The starting design was an antibody Fv modelled against an MJ0042 family finger-like domain-containing protein from Actinomycetes, which it met mainly through CDR-H2, CDR-H3 and CDR-L3. All structures and outcomes here are computed predictions, and none has been tested in the lab.

Target sequence: MDPTGDNPTRDPVAHGYQEAYQDGNALAGPLAEIFAVDVTAAVSRCAHCRSEGPVAGLRVYGRATALVARCPHCDGVVLRLVRAPDTAWLDMSGSLALAVPLGRA

Starting design: VH: EVQLQESGPSLVKPSQTLSLTCSVTGDSVTRNLRNWIRKFPGNKLEYMGYIDEYGDTFYNPSLESRISITRDTSKNQYYLQLNSVTTEDTATYFCARFDYRTLLLYWGQGTTLTVSS VL: QAVVTQESALTTSPGETVTLTCRSSTGAVTEENGANWVQEKPDHLFTGLIGGTSNRVPGVPARFSGSLIGDKAALTITGAQTEDEAIYFCALKFDRVWVFGGGTKLTVL

Computed backbone of the complex, before any changes:
């Protein structure tokens, strides 16, 4: 499974169609399989343009097994998640940091 | 110094496929967003789409059924194909780099392409 | 669908401060629209000036600045010079599509 693969699936099925983005809350379920804390409320810092915002504010594209979360300011990939049956590949190279709230409300 | 140079035919017949090349020097084509933009007669500009560092593409919905953007990393080039052209596709075509750090489009020199019988 | 509107023409004099504006039909311009300003000189010479609303590219004269003013993006030239006579386009990003204004012809007399 290669999370850095080319754009392989656009031509055969979705001729001239591209799905709209979902906000970063679409990551809540998938990321709950990886992290014990809810990281959608965490603040991410884009490695590309340095903008900061909640993970929930990222623009998520793709389908259930391959999700790409892009920075709303520069469109650079902040998180890329590829899910295989027994393994999840989470590319975080586009995120400099996550600021996770530690306090309980 | 980073440079972007468009090349390709200057004339294409209606219903054919327009094909253009952007040659990149001084930078890797796999860095930042690599875009195509066109300028119609009369100062109207239209964004066409990009290819990113992963090879994933995004196309303006207005062109989505006709456009393809690809790259060849070994030649440090990326390409535009636009199918089923009409005279309304006559324009000056620019390749452009969107720099993630500055959030700016850096423009190539442009190449004029005419669609005519 | 989104329409980006600029002044069609503005006239200024050397040494004066002039502000070009960039308006969105969908509402107030924000940082997420990533306002870009580009200068066009004869024969399609496009030179980027400002990106991300206010980021000046190294080598662009300091007299050029970008900002948000009210609901619009703005390009301000503080101390205009005769070589600043050009067409200035703004671009705003909507859901990964850049939408360009019609351009402002700046005349410096």

Numbering runs sequentially along each chain rather than by an antibody scheme. Binder residues are marked VH or VL, and unmarked residues belong to the target.

In CDR-H2, VH D52 and VH D56 formed salt bridges with R70 and R80, and VH Y50 hydrogen-bonded to R70. VH Y54 lay against V77 and R80 and hydrogen-bonded to D91, while VH F58, VH Y59 and the framework residue VH E64 gathered around Q18. From CDR-H3, VH F98, VH Y100 and VH L103 covered C74. In the light chain, VL E32 paired with R59, VL K93 paired with D75, and VL R96 rested on Y61 and D75. Each round altered the incumbent, the best design so far, and was judged against it.

Round 1, VL K93->L/R96->V, was much less likely to bind, by the model. VL K93 had made a salt bridge with D75 and a hydrogen bond to the P72 backbone, and VL R96 had hydrogen-bonded to Y61. Hydrophobic side chains can do none of this, and the variant could not be placed reliably. Those polar contacts probably mattered more than any repulsion from nearby R59 and R70.

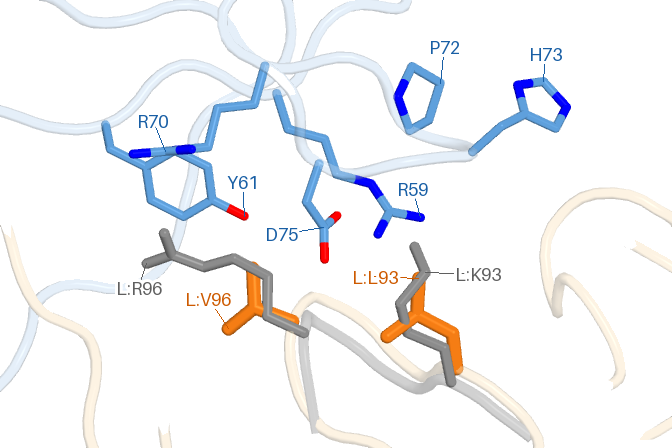
VL K93->L/R96->V laid onto the incumbent's pose near Y61, P72 and D75, with old side chains gray, new ones orange and target residues blue. Throughout, dashed lines are the polar contacts of just the one model drawn; the description keeps to bonds found in a majority of the models.

Round 2, VH Y50->L/Y59->H, scored below the incumbent in the prediction. VH L50 lost the hydrogen bond to R70 and only grazed D75, and VH H59 did not keep the backbone hydrogen bond to Q18. The pose shifted, and VL R96 took over from VL K93 in the salt bridge with D75. Either tyrosine may have been helping to hold the original orientation.

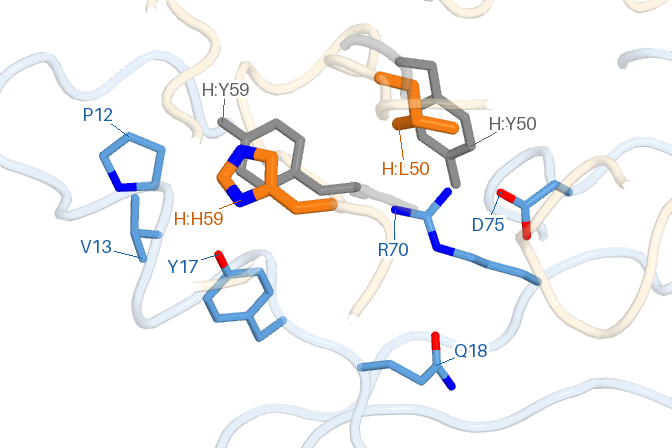
VH Y50->L/Y59->H with Q18, R70 and D75.

Round 3, VH Y59->M/VL K93->F, brought a large predicted loss. The model found no dependable placement, so the new contacts are unknown. VH Y59 had bonded to Q18 through its backbone, which methionine could in principle also do, whereas phenylalanine cannot replace the salt bridge from VL K93 to D75. That makes the lysine the likelier cause, though the changes were not separated.

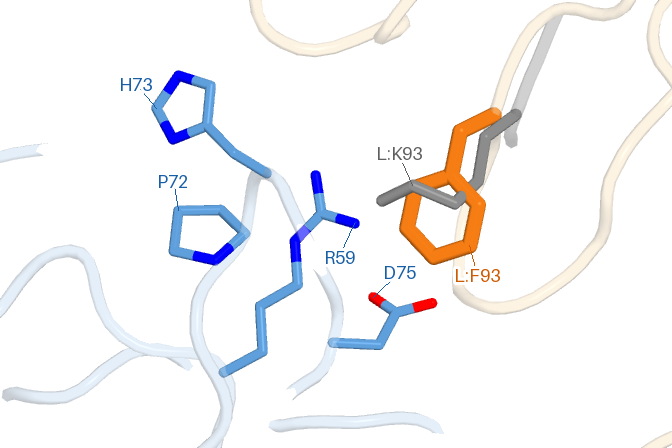
VL K93->F laid onto the incumbent's pose beside P72, H73 and D75.

Round 4, VH G55->S/T57->Y, came out ahead in the prediction and became the incumbent. VH G55 had made no lasting contact, and VH T57 had only brushed Q18. Now VH S55 made a backbone hydrogen bond to H15, while VH Y57 lay against H15 and G16 and made one to Q18. Glycine leaves its stretch of backbone exposed, which plausibly suits a flat ring lying across G16. The pose moved, bringing VL D95 against Y21 and letting VL R96 bond to the Y17 backbone, while VL K93 let go of P72.

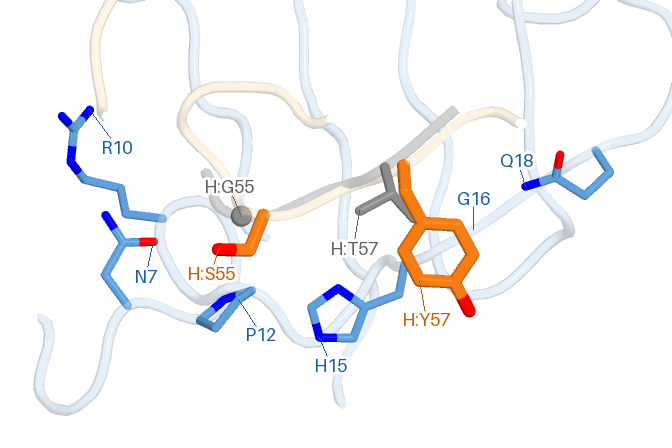
VH G55->S/T57->Y with H15, G16 and Q18.

Round 5, VH D56->N/F58->D, was predicted to bind far more weakly. VH D56 had contacted H15 and paired with R80, and VH F58 had lightly touched Y17 and Q18. Asparagine gave up the charge without adding much surface, and aspartate put a charge where a ring had been. With no trustworthy pose, the cost cannot be assigned to either change.

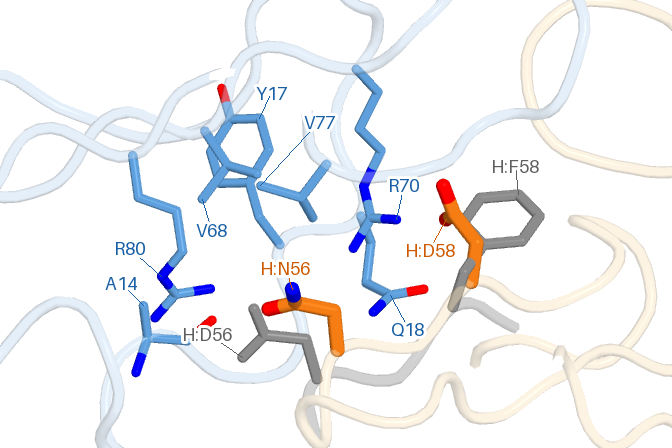
VH D56->N/F58->D laid onto the incumbent's pose near Y17, Q18 and R80.

In round 6, VH Y54->N/VL R96->S fell far behind in the prediction. VH Y54 had rested on R10, V77 and R80 and reached D91 with a hydrogen bond, and VL R96 had spanned Y61 and the Y17 backbone. The replacements were polar but probably too short to cover the same ground, and the model could not settle on a pose.

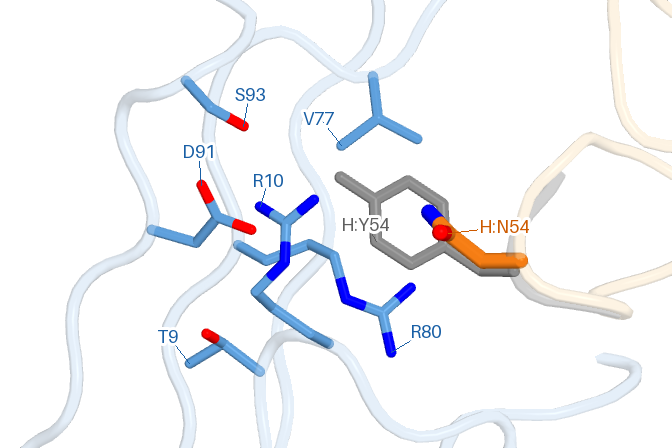
VH Y54->N laid onto the incumbent's pose among R10, V77, R80 and D91.

Round 7, VH S55->G/VL R96->G, also scored far below the incumbent in the model. No reliable complex emerged once the residues bonding to H15 and Y17 were both replaced. The starting design had docked with glycine at VH 55, so suspicion falls mainly on the removal of the VL R96 side chain from Y17 and Y61.

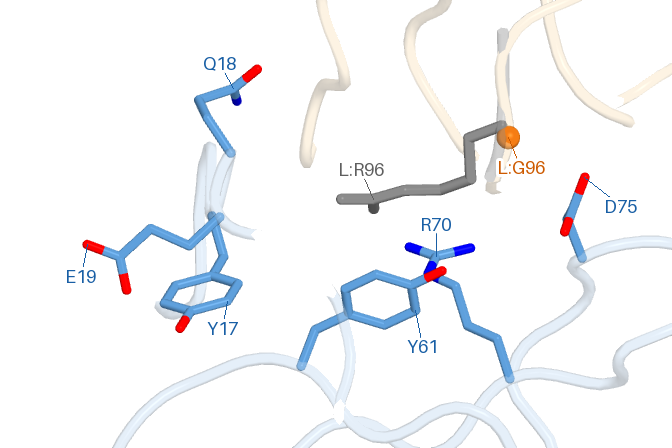
VL R96->G laid onto the incumbent's pose near Y17, Y61 and D75.

For round 8, VH D56->W/VL E32->W, the predicted loss was large. VH W56 touched a broad patch including H15, Y17, Y61 and V68 but gave up the salt bridge with R80. VL W32 lay on P72 and H73 and lost the salt bridge with R59, and VL K93 no longer packed against D75. The added surface apparently did not make up for losing a polar partner for both arginines.

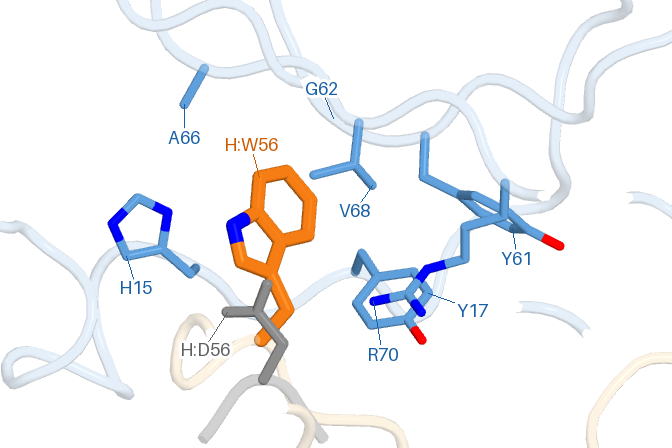
VH D56->W with H15, Y17, Y61 and V68.

Round 9, VL E32->I/D95->F, was less likely to bind, by the model. VL I32 traded the R59 salt bridge for nonpolar contact around P72 and H73, and VL F95 sat against Y21 as the aspartate had. The pose shifted, pulling VH Y57 off H15 and G16 and breaking the bond from VH Y59 to Q18. These light-chain changes thus seem to have cost heavy-chain contacts too.

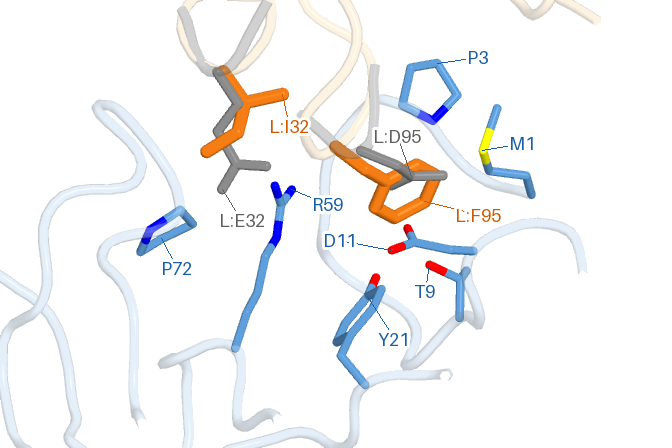
VL E32->I/D95->F near Y21, R59 and P72, with the incumbent laid onto the new pose.

Round 10, VH D52->Y/F98->M, was predicted to bind much more weakly. VH D52 had supplied the countercharge for R70, and VH F98 had covered C74. A bulky neutral ring cannot form that salt bridge, and flexible methionine may cover C74 less well. The variant's placement was too uncertain to tell which mattered more.

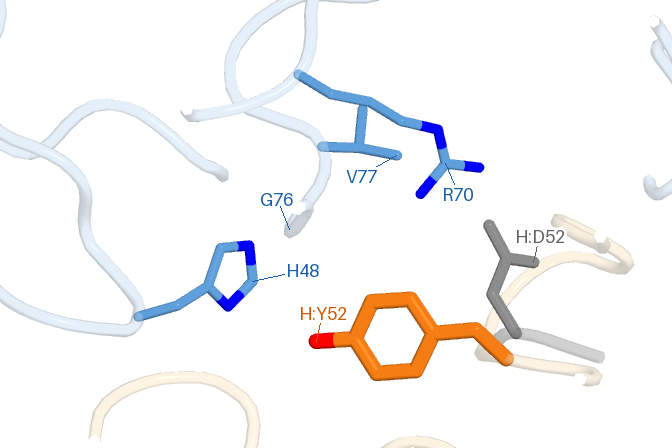
VH D52->Y laid onto the incumbent's pose near R70, G76 and V77.

Round 11, VH Y57->S/R101->K, came out behind in the prediction. VH S57 only skimmed A14, losing the ring's contact with H15 and G16 and the backbone bond to Q18, and VL R96 lost its bond to Y17. VH K101 left R50, where the arginine had packed despite the like charge, and lightly touched H48 and C49. The missing ring is the more natural explanation.

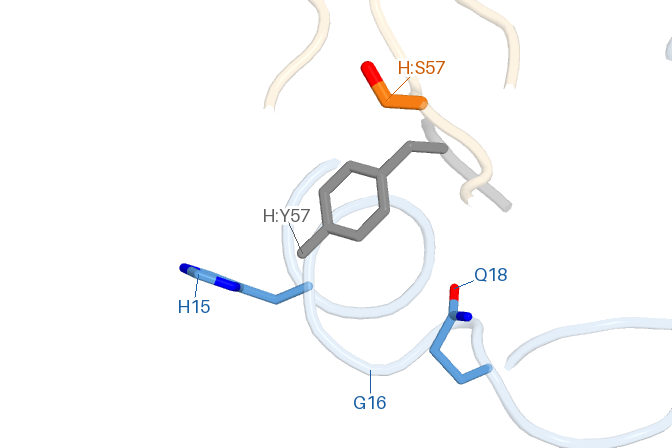
VH Y57->S with H15, G16 and Q18.

With VH Y54->T/R101->I, round 12 suffered a large predicted loss. The model gave no convincing pose. As in round 6, a short side chain had replaced the ring that covered V77 and R80 and reached D91, which suggests that size matters at VH 54. The effect of removing VH R101 from beside R50 could not be separated out.

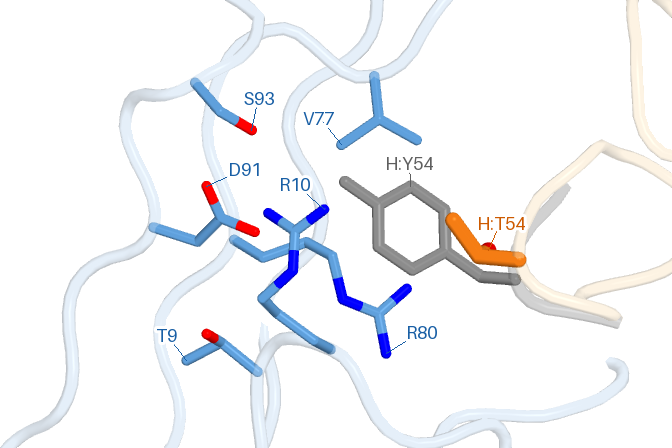
VH Y54->T laid onto the incumbent's pose near V77, R80 and D91.

Round 13, VH E53->D/D56->Y, was predicted to bind more tightly and became the incumbent. VH 53 only grazed H48 before and after, so the gain probably came from VH Y56. Its ring lay against H15, Y17, V68, V77 and R80, and a hydrogen bond to R80 replaced the salt bridge. Tyrosine thus added surface while still giving R80 a partner, which tryptophan had not done. Nearby, VH S55 settled on A14 and paired backbone to backbone with H15, and VH Y54 moved its hydrogen bond from D91 to S93.

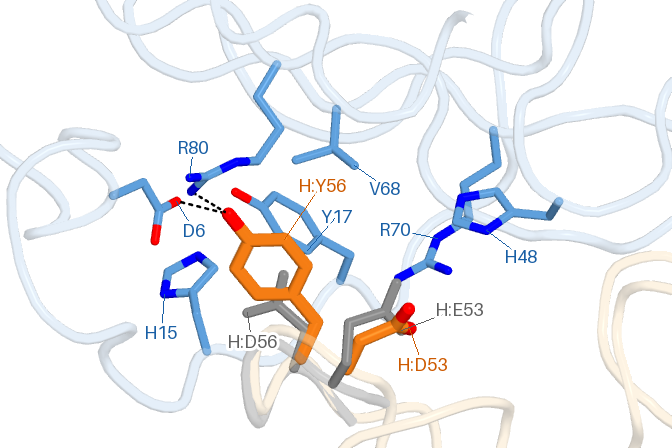
VH E53->D/D56->Y with H15, Y17, H48, V68 and R80.

Round 14, VL K93->M/D95->E, scored far below the new incumbent in the prediction. VL K93 had bonded to D75 and the H73 backbone, and VL D95 had touched Y21 and hydrogen-bonded to Y61. The variant could not be docked with any certainty. Methionine has roughly lysine's reach without its charge, so the result again points to the D75 salt bridge, although the longer glutamate may also have fitted poorly.

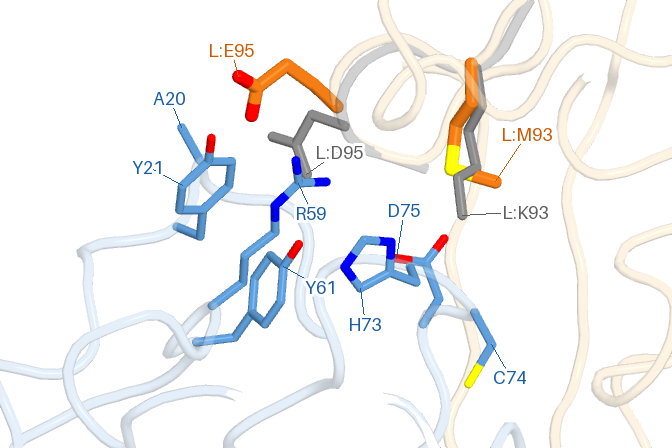
VL K93->M/D95->E laid onto the incumbent's pose near Y21, Y61, H73 and D75.

Round 15, VH Y57->K/R101->T, was a predicted loss. VH Y57 had lain along A14 to G16, pairing its backbone with H15 and Y17, whereas VH K57 made only glancing contacts. VH S55 and VH Y56 also lost their hold on H15, suggesting that the ring at VH 57 steadies its neighbors. VH 101 was marginal at the interface as either residue.

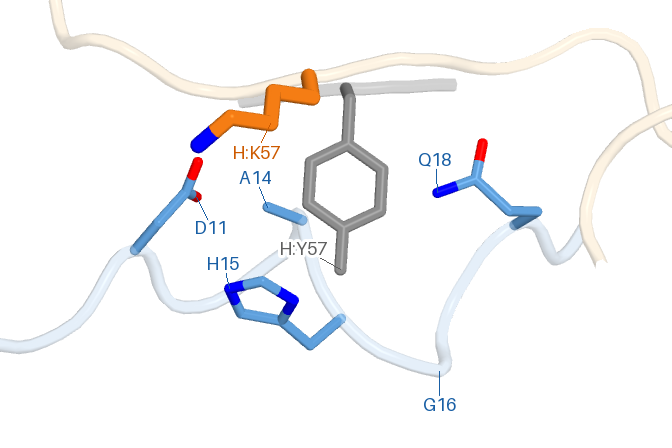
VH Y57->K with A14, H15, G16 and Q18.

Round 16, VH L33->G/Y50->L, was far less likely to bind, by the model. Both old residues had only brushed the area around R70, and neither replacement kept a lasting contact. Such light contacts do not explain so large a drop. VH S55 and VH Y57 lost their backbone pairing with H15, so the changes may have removed support for CDR-H2.

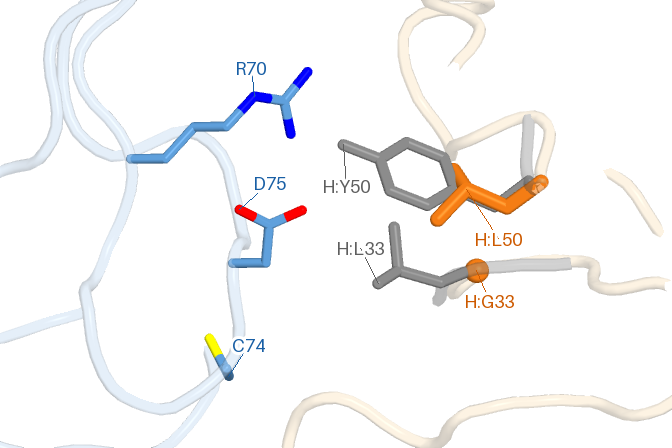
VH L33->G/Y50->L with R70, C74 and D75.

Round 17, VH Y56->F/Y57->F, came out behind in the prediction. VH F57 kept the tyrosine's contacts and added a backbone bond to Q18. VH F56 stayed on Y17, V68 and R80 but lost the R80 hydrogen bond and its contact with H15 and V77, and VH S55 slipped off A14. The hydroxyl at VH 56 therefore looks the more important one.

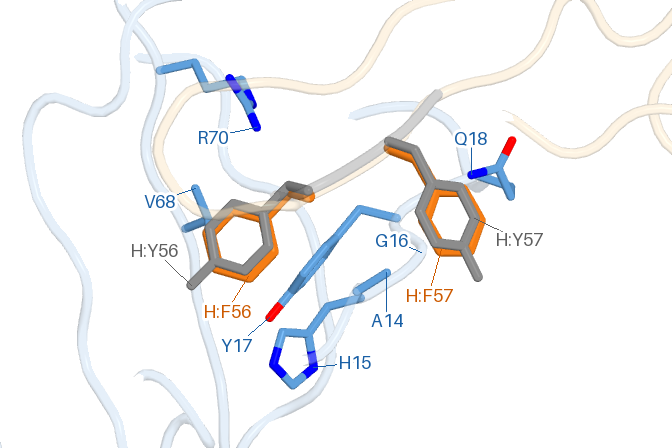
VH Y56->F/Y57->F with H15, G16, Y17 and V68.

The best design was the round 13 incumbent, carrying VH E53->D/G55->S/D56->Y/T57->Y. It was predicted to bind far more tightly than the start, and the model was confident of its interface.

Final design: VH: EVQLQESGPSLVKPSQTLSLTCSVTGDSVTRNLRNWIRKFPGNKLEYMGYIDDYSYYFYNPSLESRISITRDTSKNQYYLQLNSVTTEDTATYFCARFDYRTLLLYWGQGTTLTVSS VL: QAVVTQESALTTSPGETVTLTCRSSTGAVTEENGANWVQEKPDHLFTGLIGGTSNRVPGVPARFSGSLIGDKAALTITGAQTEDEAIYFCALKFDRVWVFGGGTKLTVL

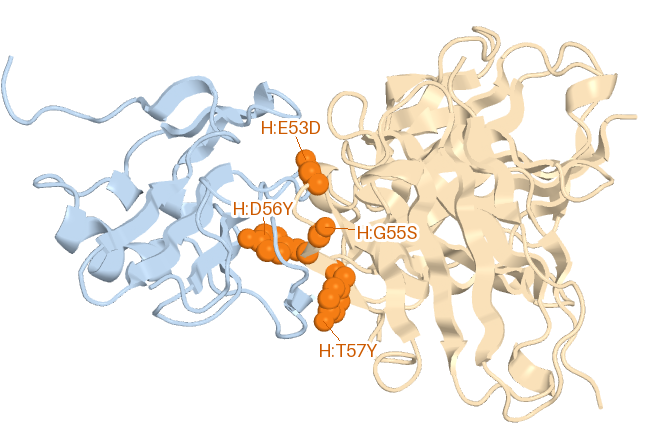
The whole final complex, with the target in pale blue, the binder in pale orange and the side chains that differ from the start as orange spheres.

Against this target, the predictions favor a CDR-H2 that pairs its backbone with the H15 to Y17 strand, with serine at VH 55 and an aromatic ring at VH 57 lying over G16. They favor tyrosines at VH 54 and VH 56, which cover V77 and R80 while still making hydrogen bonds. Around that core, the preferred designs kept acidic VH D52 facing R70, acidic VL E32 facing R59, basic VL K93 facing D75, and the long, polar VL R96 at Y61. VH F98, VH Y100 and VH L103 provided hydrophobic cover for C74.

The predictions disfavor short side chains at VH 54 and VL 96, non-aromatic ones at VH 57, leucine at VH 50, and bulk at VH 56 that leaves R80 without a hydrogen bond. Above all, they argue against trading a salt bridge for a hydrophobic side chain that offers no polar bond in return. Because every round made two changes together, these preferences remain inferences about the individual positions.